# Designing a minibinder against a Rhodococcus DUF3263 protein

The target is a DUF3263 domain-containing protein from Rhodococcus sp. NCIMB 12038, and the sequence used here may be just one domain of it.

Target sequence: MPDNTNRPPKDIPTARPTTGDTMTSEEQAMLELARIWAPYGGARPGDILVEFGMSPASYYQNVTRILRTVAIWNLPIAERHLIEECAARYSAQPISL

The site is a short helical stretch and its flanking loops, running from Arg44 to Ser55. It offers hydrophobic side chains (Pro45, Leu49, Val50, Phe52, Met54), acids (Asp47, Glu51) and glycines that leave the backbone accessible (Gly46, Gly53).

The starting binder, 70 residues long: PSEPEARFESYVERAARRPQFRRVVEVIRRLAREGPGRLEREARRFTGLTRMAFEVLAGALEEYRRARAA

Co-folded model of the target and the binder:
């Protein structure tokens, strides 16, 4: 059973910069939210709005950019593909109901 | 506090940290104090991203109210 039944309680680590300019703190938080919710069909629009102040479409565009331009080779390939599937639902269509 | 109550409070607190949602949060907090009310009237005040935020927070408020009424 996933442990996300109670909204993942995250103290966003703000004092933990990524070395080597691979990922900013905000990019890390965006990817983390995507990773947590990927097994459940993707991050909720409410979480995206309140955490990042952007639409789900814009959010997933940024997540896709992060996956392509930042070195995230410690992310399992299956997890990456799952996130990309979530992103595809929002990227080209305003609604993918 | 029940899960819907905690979720509503969390959403409001997190949205309040974003300047672009300040007005949305102000309205939602007022509606929470006034009880069941004029969500549709208040929604007209918002467009685009702020309208989406209003709808998310209003939905969480409705769930909050249902949890308290049950």

The binder meets the site with helix 1, the loop after it and helix 4. Each step mutates the incumbent, the best design so far, and is compared with it. Nothing here is measured: all structures and binding effects are computed predictions.

## Helix 4 and the neighboring loop

In our computational screen, V56I is predicted to strengthen binding. The binder's Val56, in helix 4, rests against the target's Gly46 and Leu49, while isoleucine lies against Pro45 and Gly46. Nearby, the binder's Met52 picks up the target's Pro56, and its Ala53 meets the target's Leu49. An extra carbon on a similarly branched side chain probably fills this nonpolar patch better. V56I is carried forward.

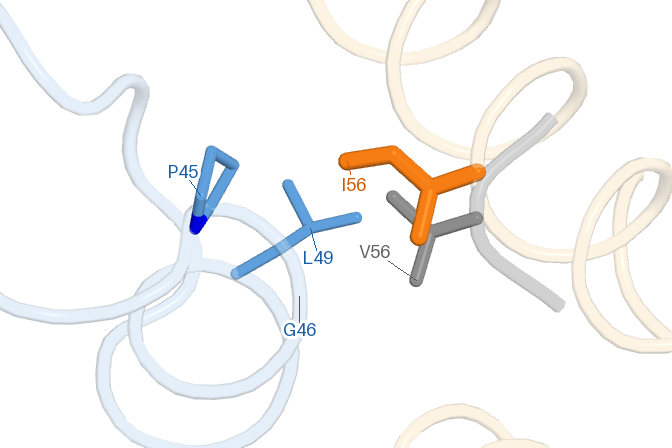
V56I beside the target's Pro45, Gly46 and Leu49, with the old side chain gray, the new one orange and target residues blue. Throughout, dashed lines are the polar contacts of just the one model drawn; the text goes by what most predictions agree on, which may be fewer bonds.

Applied to the incumbent, Q20E is predicted to be about binding-neutral. The binder's Gln20, in the loop, only grazes the target's Gly53, and glutamate does the same. The new charge finds no partner, and the incumbent stays.

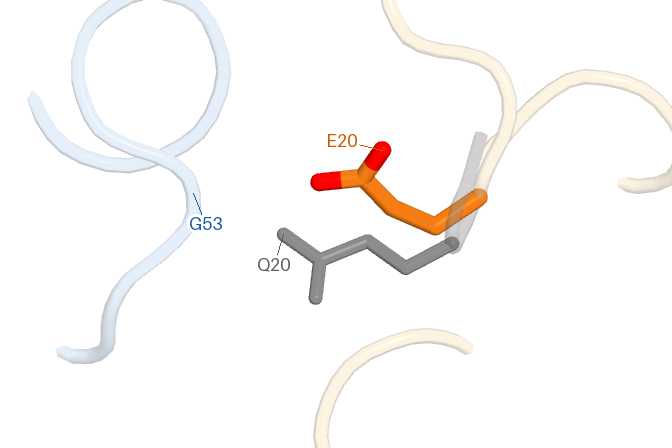
Q20E near the target's Gly53.

The L49K+A60E variant, modelled in complex with the target, is seemingly a stronger binder. Both mutations are in helix 4. The binder's Leu49 lies against the target's Leu49, Met54 and Ser55, whereas lysine just brushes Gly53. The binder's Ala60 has no lasting contact, but glutamate forms a salt bridge with the target's Arg44.

In helix 1, the binder's Arg7 settles against the target's Arg44, and its Tyr11 gains hydrogen bonds to the side chain and backbone of Asp47. The binder's Arg18, Met52 and Ile56 lose touch with the target's Gly53, Pro56 and Gly46, respectively. The salt bridge is a plausible source of the gain, but neither mutation is tested alone. Both are carried forward.

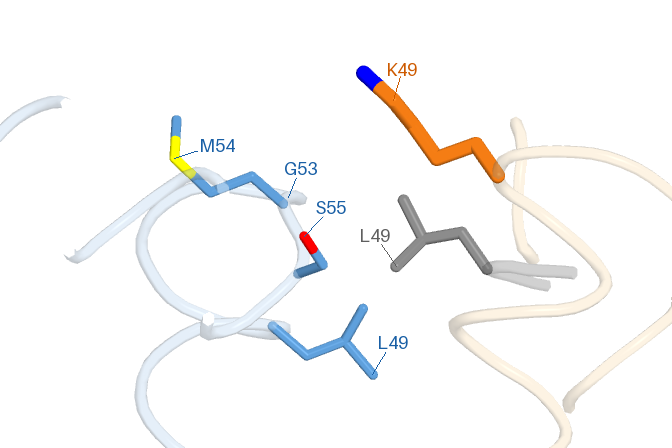
L49K with the target's Leu49, Gly53, Met54 and Ser55.

Our screen predicts that I56E weakens binding greatly. The binder's Ile56 now sits against the target's Pro45 and Leu49, and with glutamate the complex cannot be placed reliably. Burying a carboxylate against these nonpolar groups would likely cost hydration with little in return.

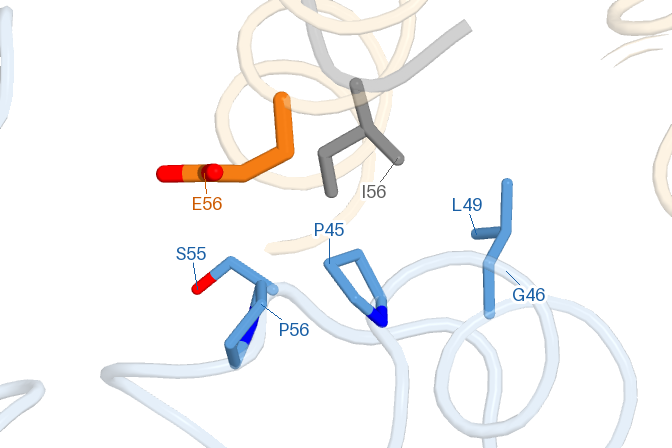
I56E with the target's Pro45, Gly46, Leu49, Ser55 and Pro56.

Applied to the incumbent, E60M is predicted to disfavor binding strongly. Methionine cannot replace the salt bridge between the binder's Glu60 and the target's Arg44, and no dependable binding arrangement emerges. This suggests that the incumbent relies on the acid, though the starting design manages with alanine here.

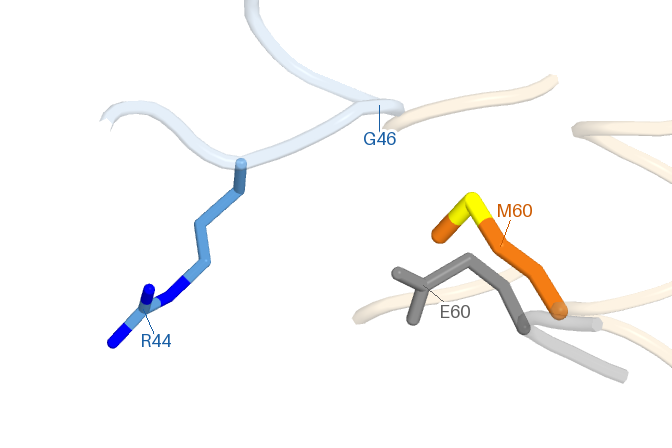
E60M near the target's Arg44 and Gly46.

## The loop, helix 1 and their surroundings

Modelled with the target, the F21H variant appears to be a far weaker binder. The binder's Phe21, in the loop, leans on the target's Leu49, which histidine hardly reaches. The binder's Tyr11 also loses the target's Val50, and its Arg18 loses hydrogen bonds to the backbone of Val50 and Glu51. A smaller, more polar ring seems a poor partner for leucine.

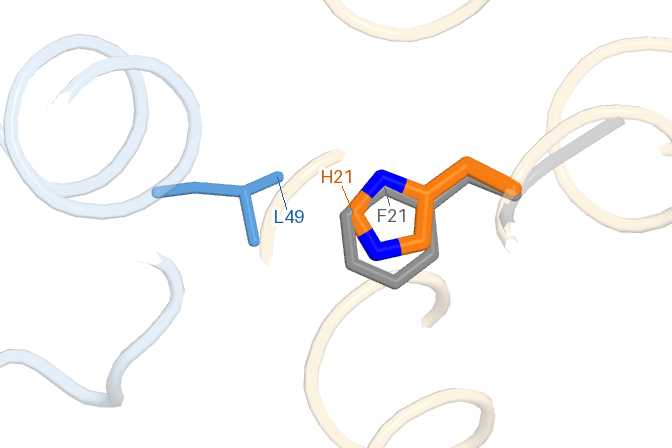
F21H beside the target's Leu49, with the old binder laid onto the new pose.

In the screen, R18N+L39V is predicted to leave binding roughly unchanged. The binder's Arg18, in the loop, hydrogen-bonds to the backbone of the target's Val50 and Glu51, while the shorter asparagine holds no steady contact. Binder position 39, in helix 3, stays clear of the target either way. The binder's Tyr11 also loses its bond to the target's Asp47 backbone. These bonds may be dispensable, unless L39V offsets their loss. The incumbent stays.

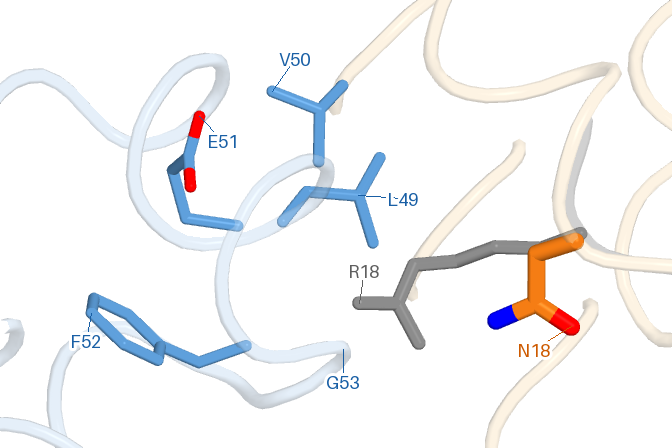
R18N alongside the target's Leu49 through Gly53.

On the same incumbent, R7Q is predicted to disfavor binding heavily. The binder's Arg7, in helix 1, lies against the target's Arg44 despite their like charges. Glutamine makes only glancing contact, and the bond from the binder's Tyr11 to the target's Asp47 backbone goes again. Arginines can stack their flat guanidinium groups, so that contact may be worth more than the repulsion costs.

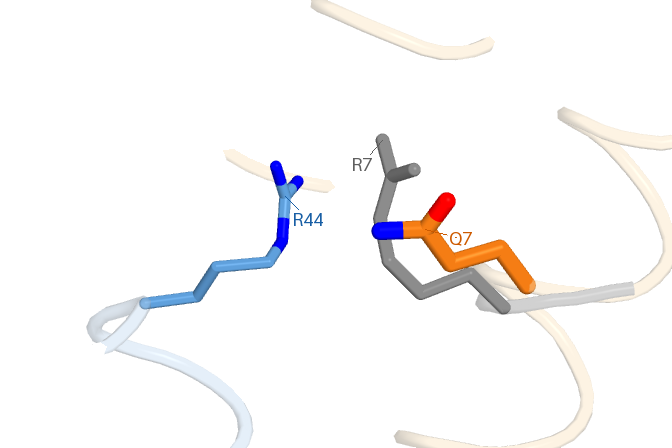
R7Q next to the target's Arg44.

The Q20E variant, modelled this time with L49K+A60E in place, is seemingly a stronger binder. Neither glutamine nor glutamate at this loop position keeps a contact with the target. However, the binder's Arg18 regains the target's Gly53, and its Lys49 forms a hydrogen bond to that glycine's backbone. Any benefit is probably indirect, and the earlier neutral result suggests that it depends on the surrounding sequence. Q20E is carried forward.

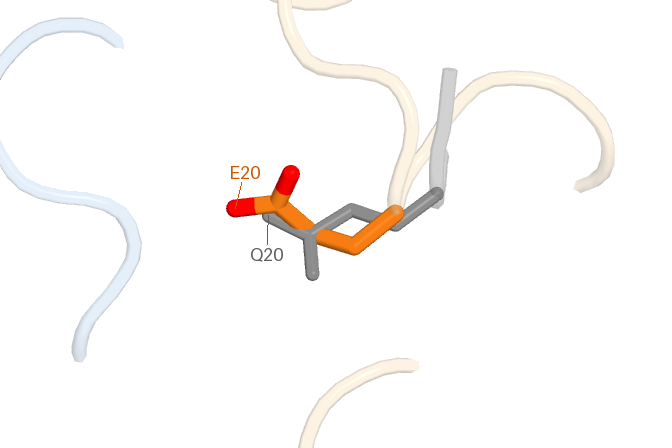
Q20E, with no target residue close enough to be drawn.

Our screen predicts that R7E+I56T weakens binding. In the binder's helix 1, Glu7 replaces the like-charge contact with a salt bridge to the target's Arg44. In helix 4, Thr56 touches the target's Pro45 and Leu49 as isoleucine does, but with a smaller, more polar side chain. The binder's Tyr11 loses its bond to the target's Asp47 backbone. Either mutation could be responsible, and the new salt bridge is not enough to make the pair an improvement.

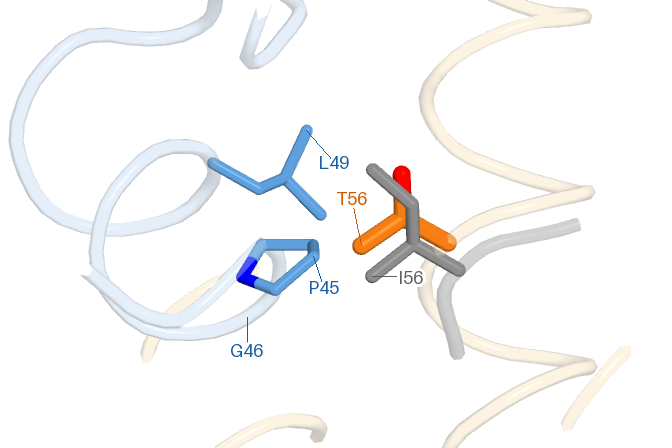
I56T with the target's Pro45, Gly46 and Leu49.

## The contacts around the target's Gly53

Applied to the incumbent, R18F is predicted to disfavor binding. The binder's Arg18 hydrogen-bonds to the target's Glu51 backbone and lies along Phe52 and Gly53. Phenylalanine covers Val50, Phe52 and Gly53 but cannot make that bond. Since the earlier asparagine variant also lacks the bond and holds level, the ring's bulk may matter more.

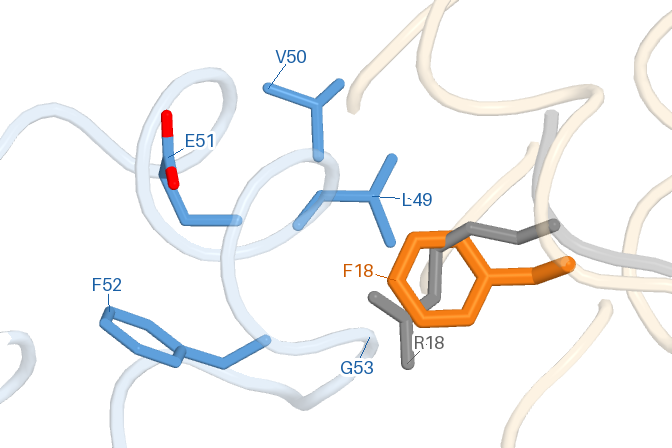
R18F alongside the target's Leu49 through Gly53.

The R18Y variant likewise looks like a weaker binder in the modelled complex. In place of arginine's contacts, the binder's Tyr18 hydrogen-bonds to the target's backbone from Val50 through Gly53 and rests against Val50 and Gly53. These contacts look favorable and do not explain the decline. A rigid aromatic side chain may simply suit this loop less well than a flexible, polar one.

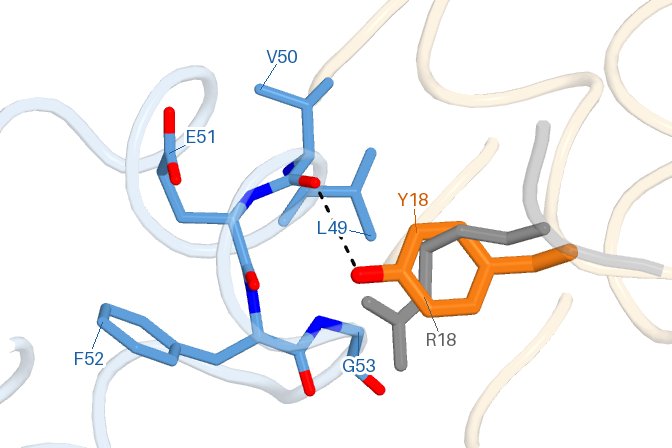
R18Y alongside the target's Leu49 through Gly53.

In the screen, R18F+M52L is predicted to weaken binding sharply. The binder's Phe18 again trades the bond to the target's Glu51 backbone for contact with Val50. In helix 4, the binder's Met52 spans the target's Leu49, Met54 and Ser55, while leucine keeps only Ser55. R18F alone costs less, so M52L appears to add to the damage, probably because leucine lacks methionine's reach.

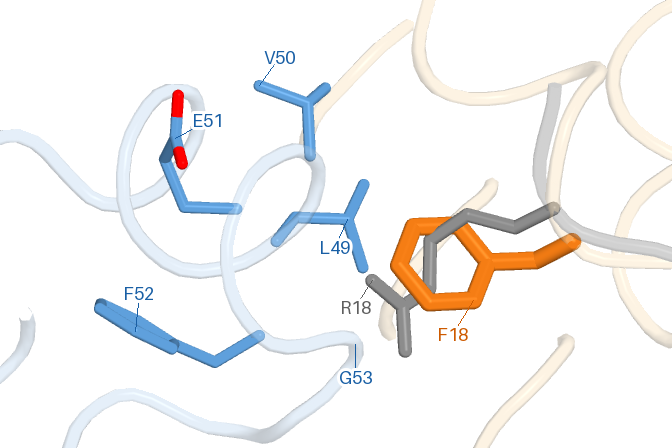
R18F, from the R18F+M52L variant, alongside the target's Leu49 through Gly53.

## The surface around the target's Leu49

Applied to the incumbent, F21Y+I56T is predicted to disfavor binding strongly. The binder's Phe21 touches the target's Leu49 and Gly53, but tyrosine keeps only Leu49. Threonine at binder position 56 retains the target's Pro45 and Leu49. The binder's Arg18 slips off the target's Phe52 and Gly53, and its Tyr11 loses the Asp47 backbone bond. Both mutations bring a hydroxyl to a largely nonpolar surface, and their effects cannot be separated.

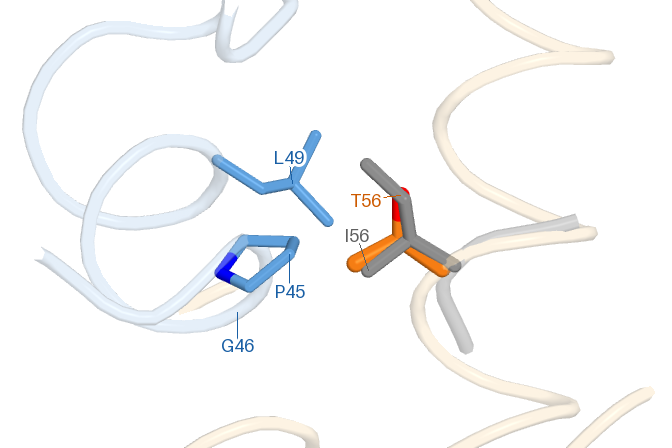
I56T, from the F21Y+I56T variant, with the target's Pro45, Gly46 and Leu49.

Modelled in complex, the F21A variant is seemingly a much weaker binder. Removing the ring leaves this loop position without lasting contact with the target's Leu49 or Gly53. The binder's Tyr11 and Lys49 also lose their bonds to the target's backbone at Asp47 and Gly53, respectively. Alanine is nonpolar, so size evidently matters here too.

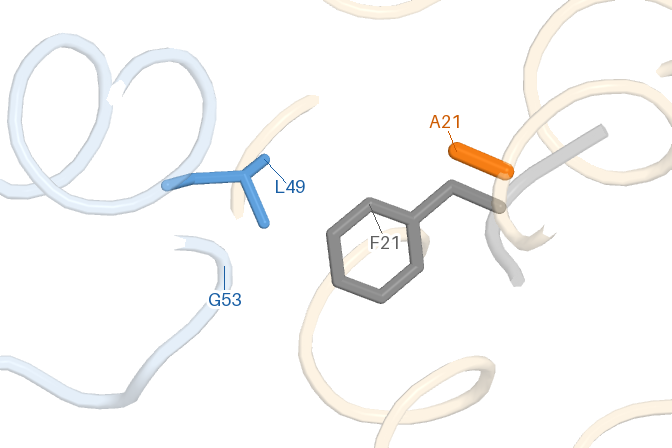
F21A near the target's Leu49 and Gly53.

Our screen predicts that F21N also weakens binding greatly. With a small polar amide replacing the ring over the target's Leu49 and Gly53, the binder has no trustworthy placement. Together with histidine and alanine, this points to a need for a large nonpolar face at binder position 21.

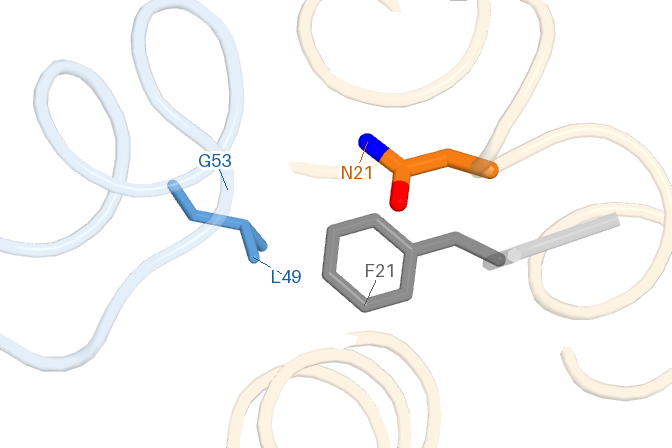
F21N near the target's Leu49 and Gly53.

On the incumbent, A53W is predicted to disfavor binding severely. The binder's Ala53, in helix 4, touches the target's Leu49, and so does tryptophan. But the binder's Met52 loses that leucine, its Arg18 loses the target's Gly53, and its Tyr11 loses the Asp47 backbone bond. The large ring probably crowds out its neighbors.

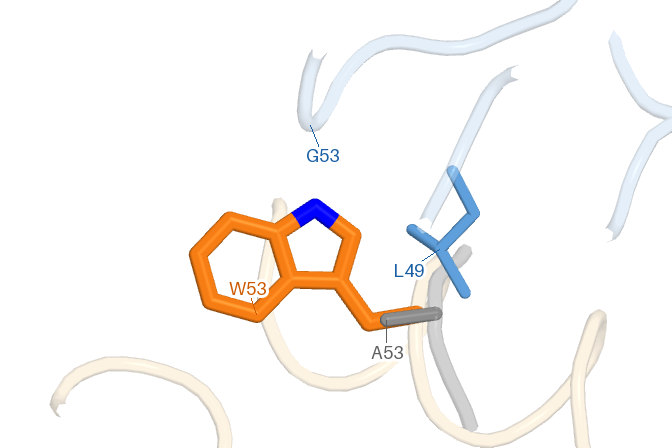
A53W with the target's Leu49 and Gly53.

The modelled A15V+I56F variant is seemingly a far weaker binder. In the incumbent, the binder's Ala15, in helix 1, skims the target's Val50, and its Ile56 fits against Pro45 and Leu49. With both enlarged, no reliable complex is predicted. Crowding is plausible, but it cannot be pinned on either position.

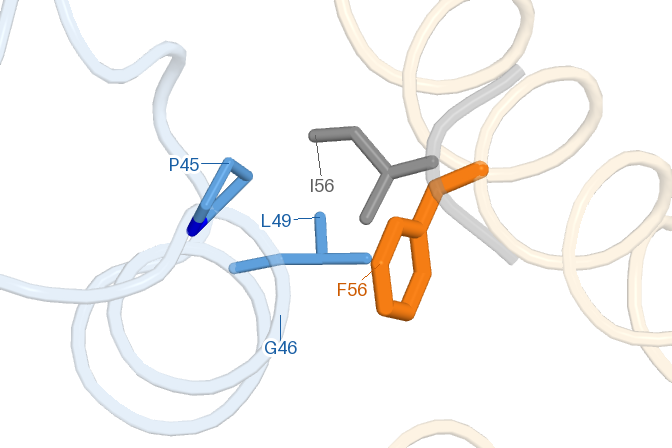
I56F with the target's Pro45, Gly46 and Leu49.

## The complete interface

The best design carries Q20E+L49K+V56I+A60E. It is predicted to bind far better than the starting design, and its interface is modelled with confidence.

Final sequence: PSEPEARFESYVERAARRPEFRRVVEVIRRLAREGPGRLEREARRFTGKTRMAFEILAGELEEYRRARAA

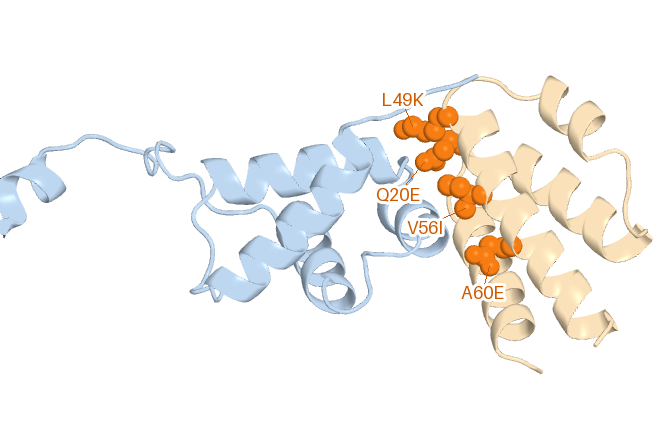
The whole final complex, with the target pale blue, the binder pale orange and side chains that differ from the start as orange spheres.

The predictions favor a closely fitted hydrophobic cover over the target's Leu49 and its neighbors. On the binder, that means phenylalanine at 21, a long, flexible methionine at 52, a small alanine at 53 and isoleucine at 56. Leu57 also contacts the target's Leu49, but is never varied.

Around that core, they favor glutamate at binder position 60 and arginine at 7, both facing the target's Arg44. The binder's Tyr11 hydrogen-bonds to the target's Arg44 and Asp47, and its Arg14 forms salt bridges with Asp47 and Glu51, though neither is tested by mutation. The binder's Arg18 and Lys49 reach the target's backbone at Glu51 and Gly53, with Glu20 apparently helping indirectly.

At the binder's positions, the predictions argue against small or polar replacements at 21, aromatic rings at 18, a bulky residue at 53, an acid at 56, and trading the charges at 7 and 60 for neutral side chains.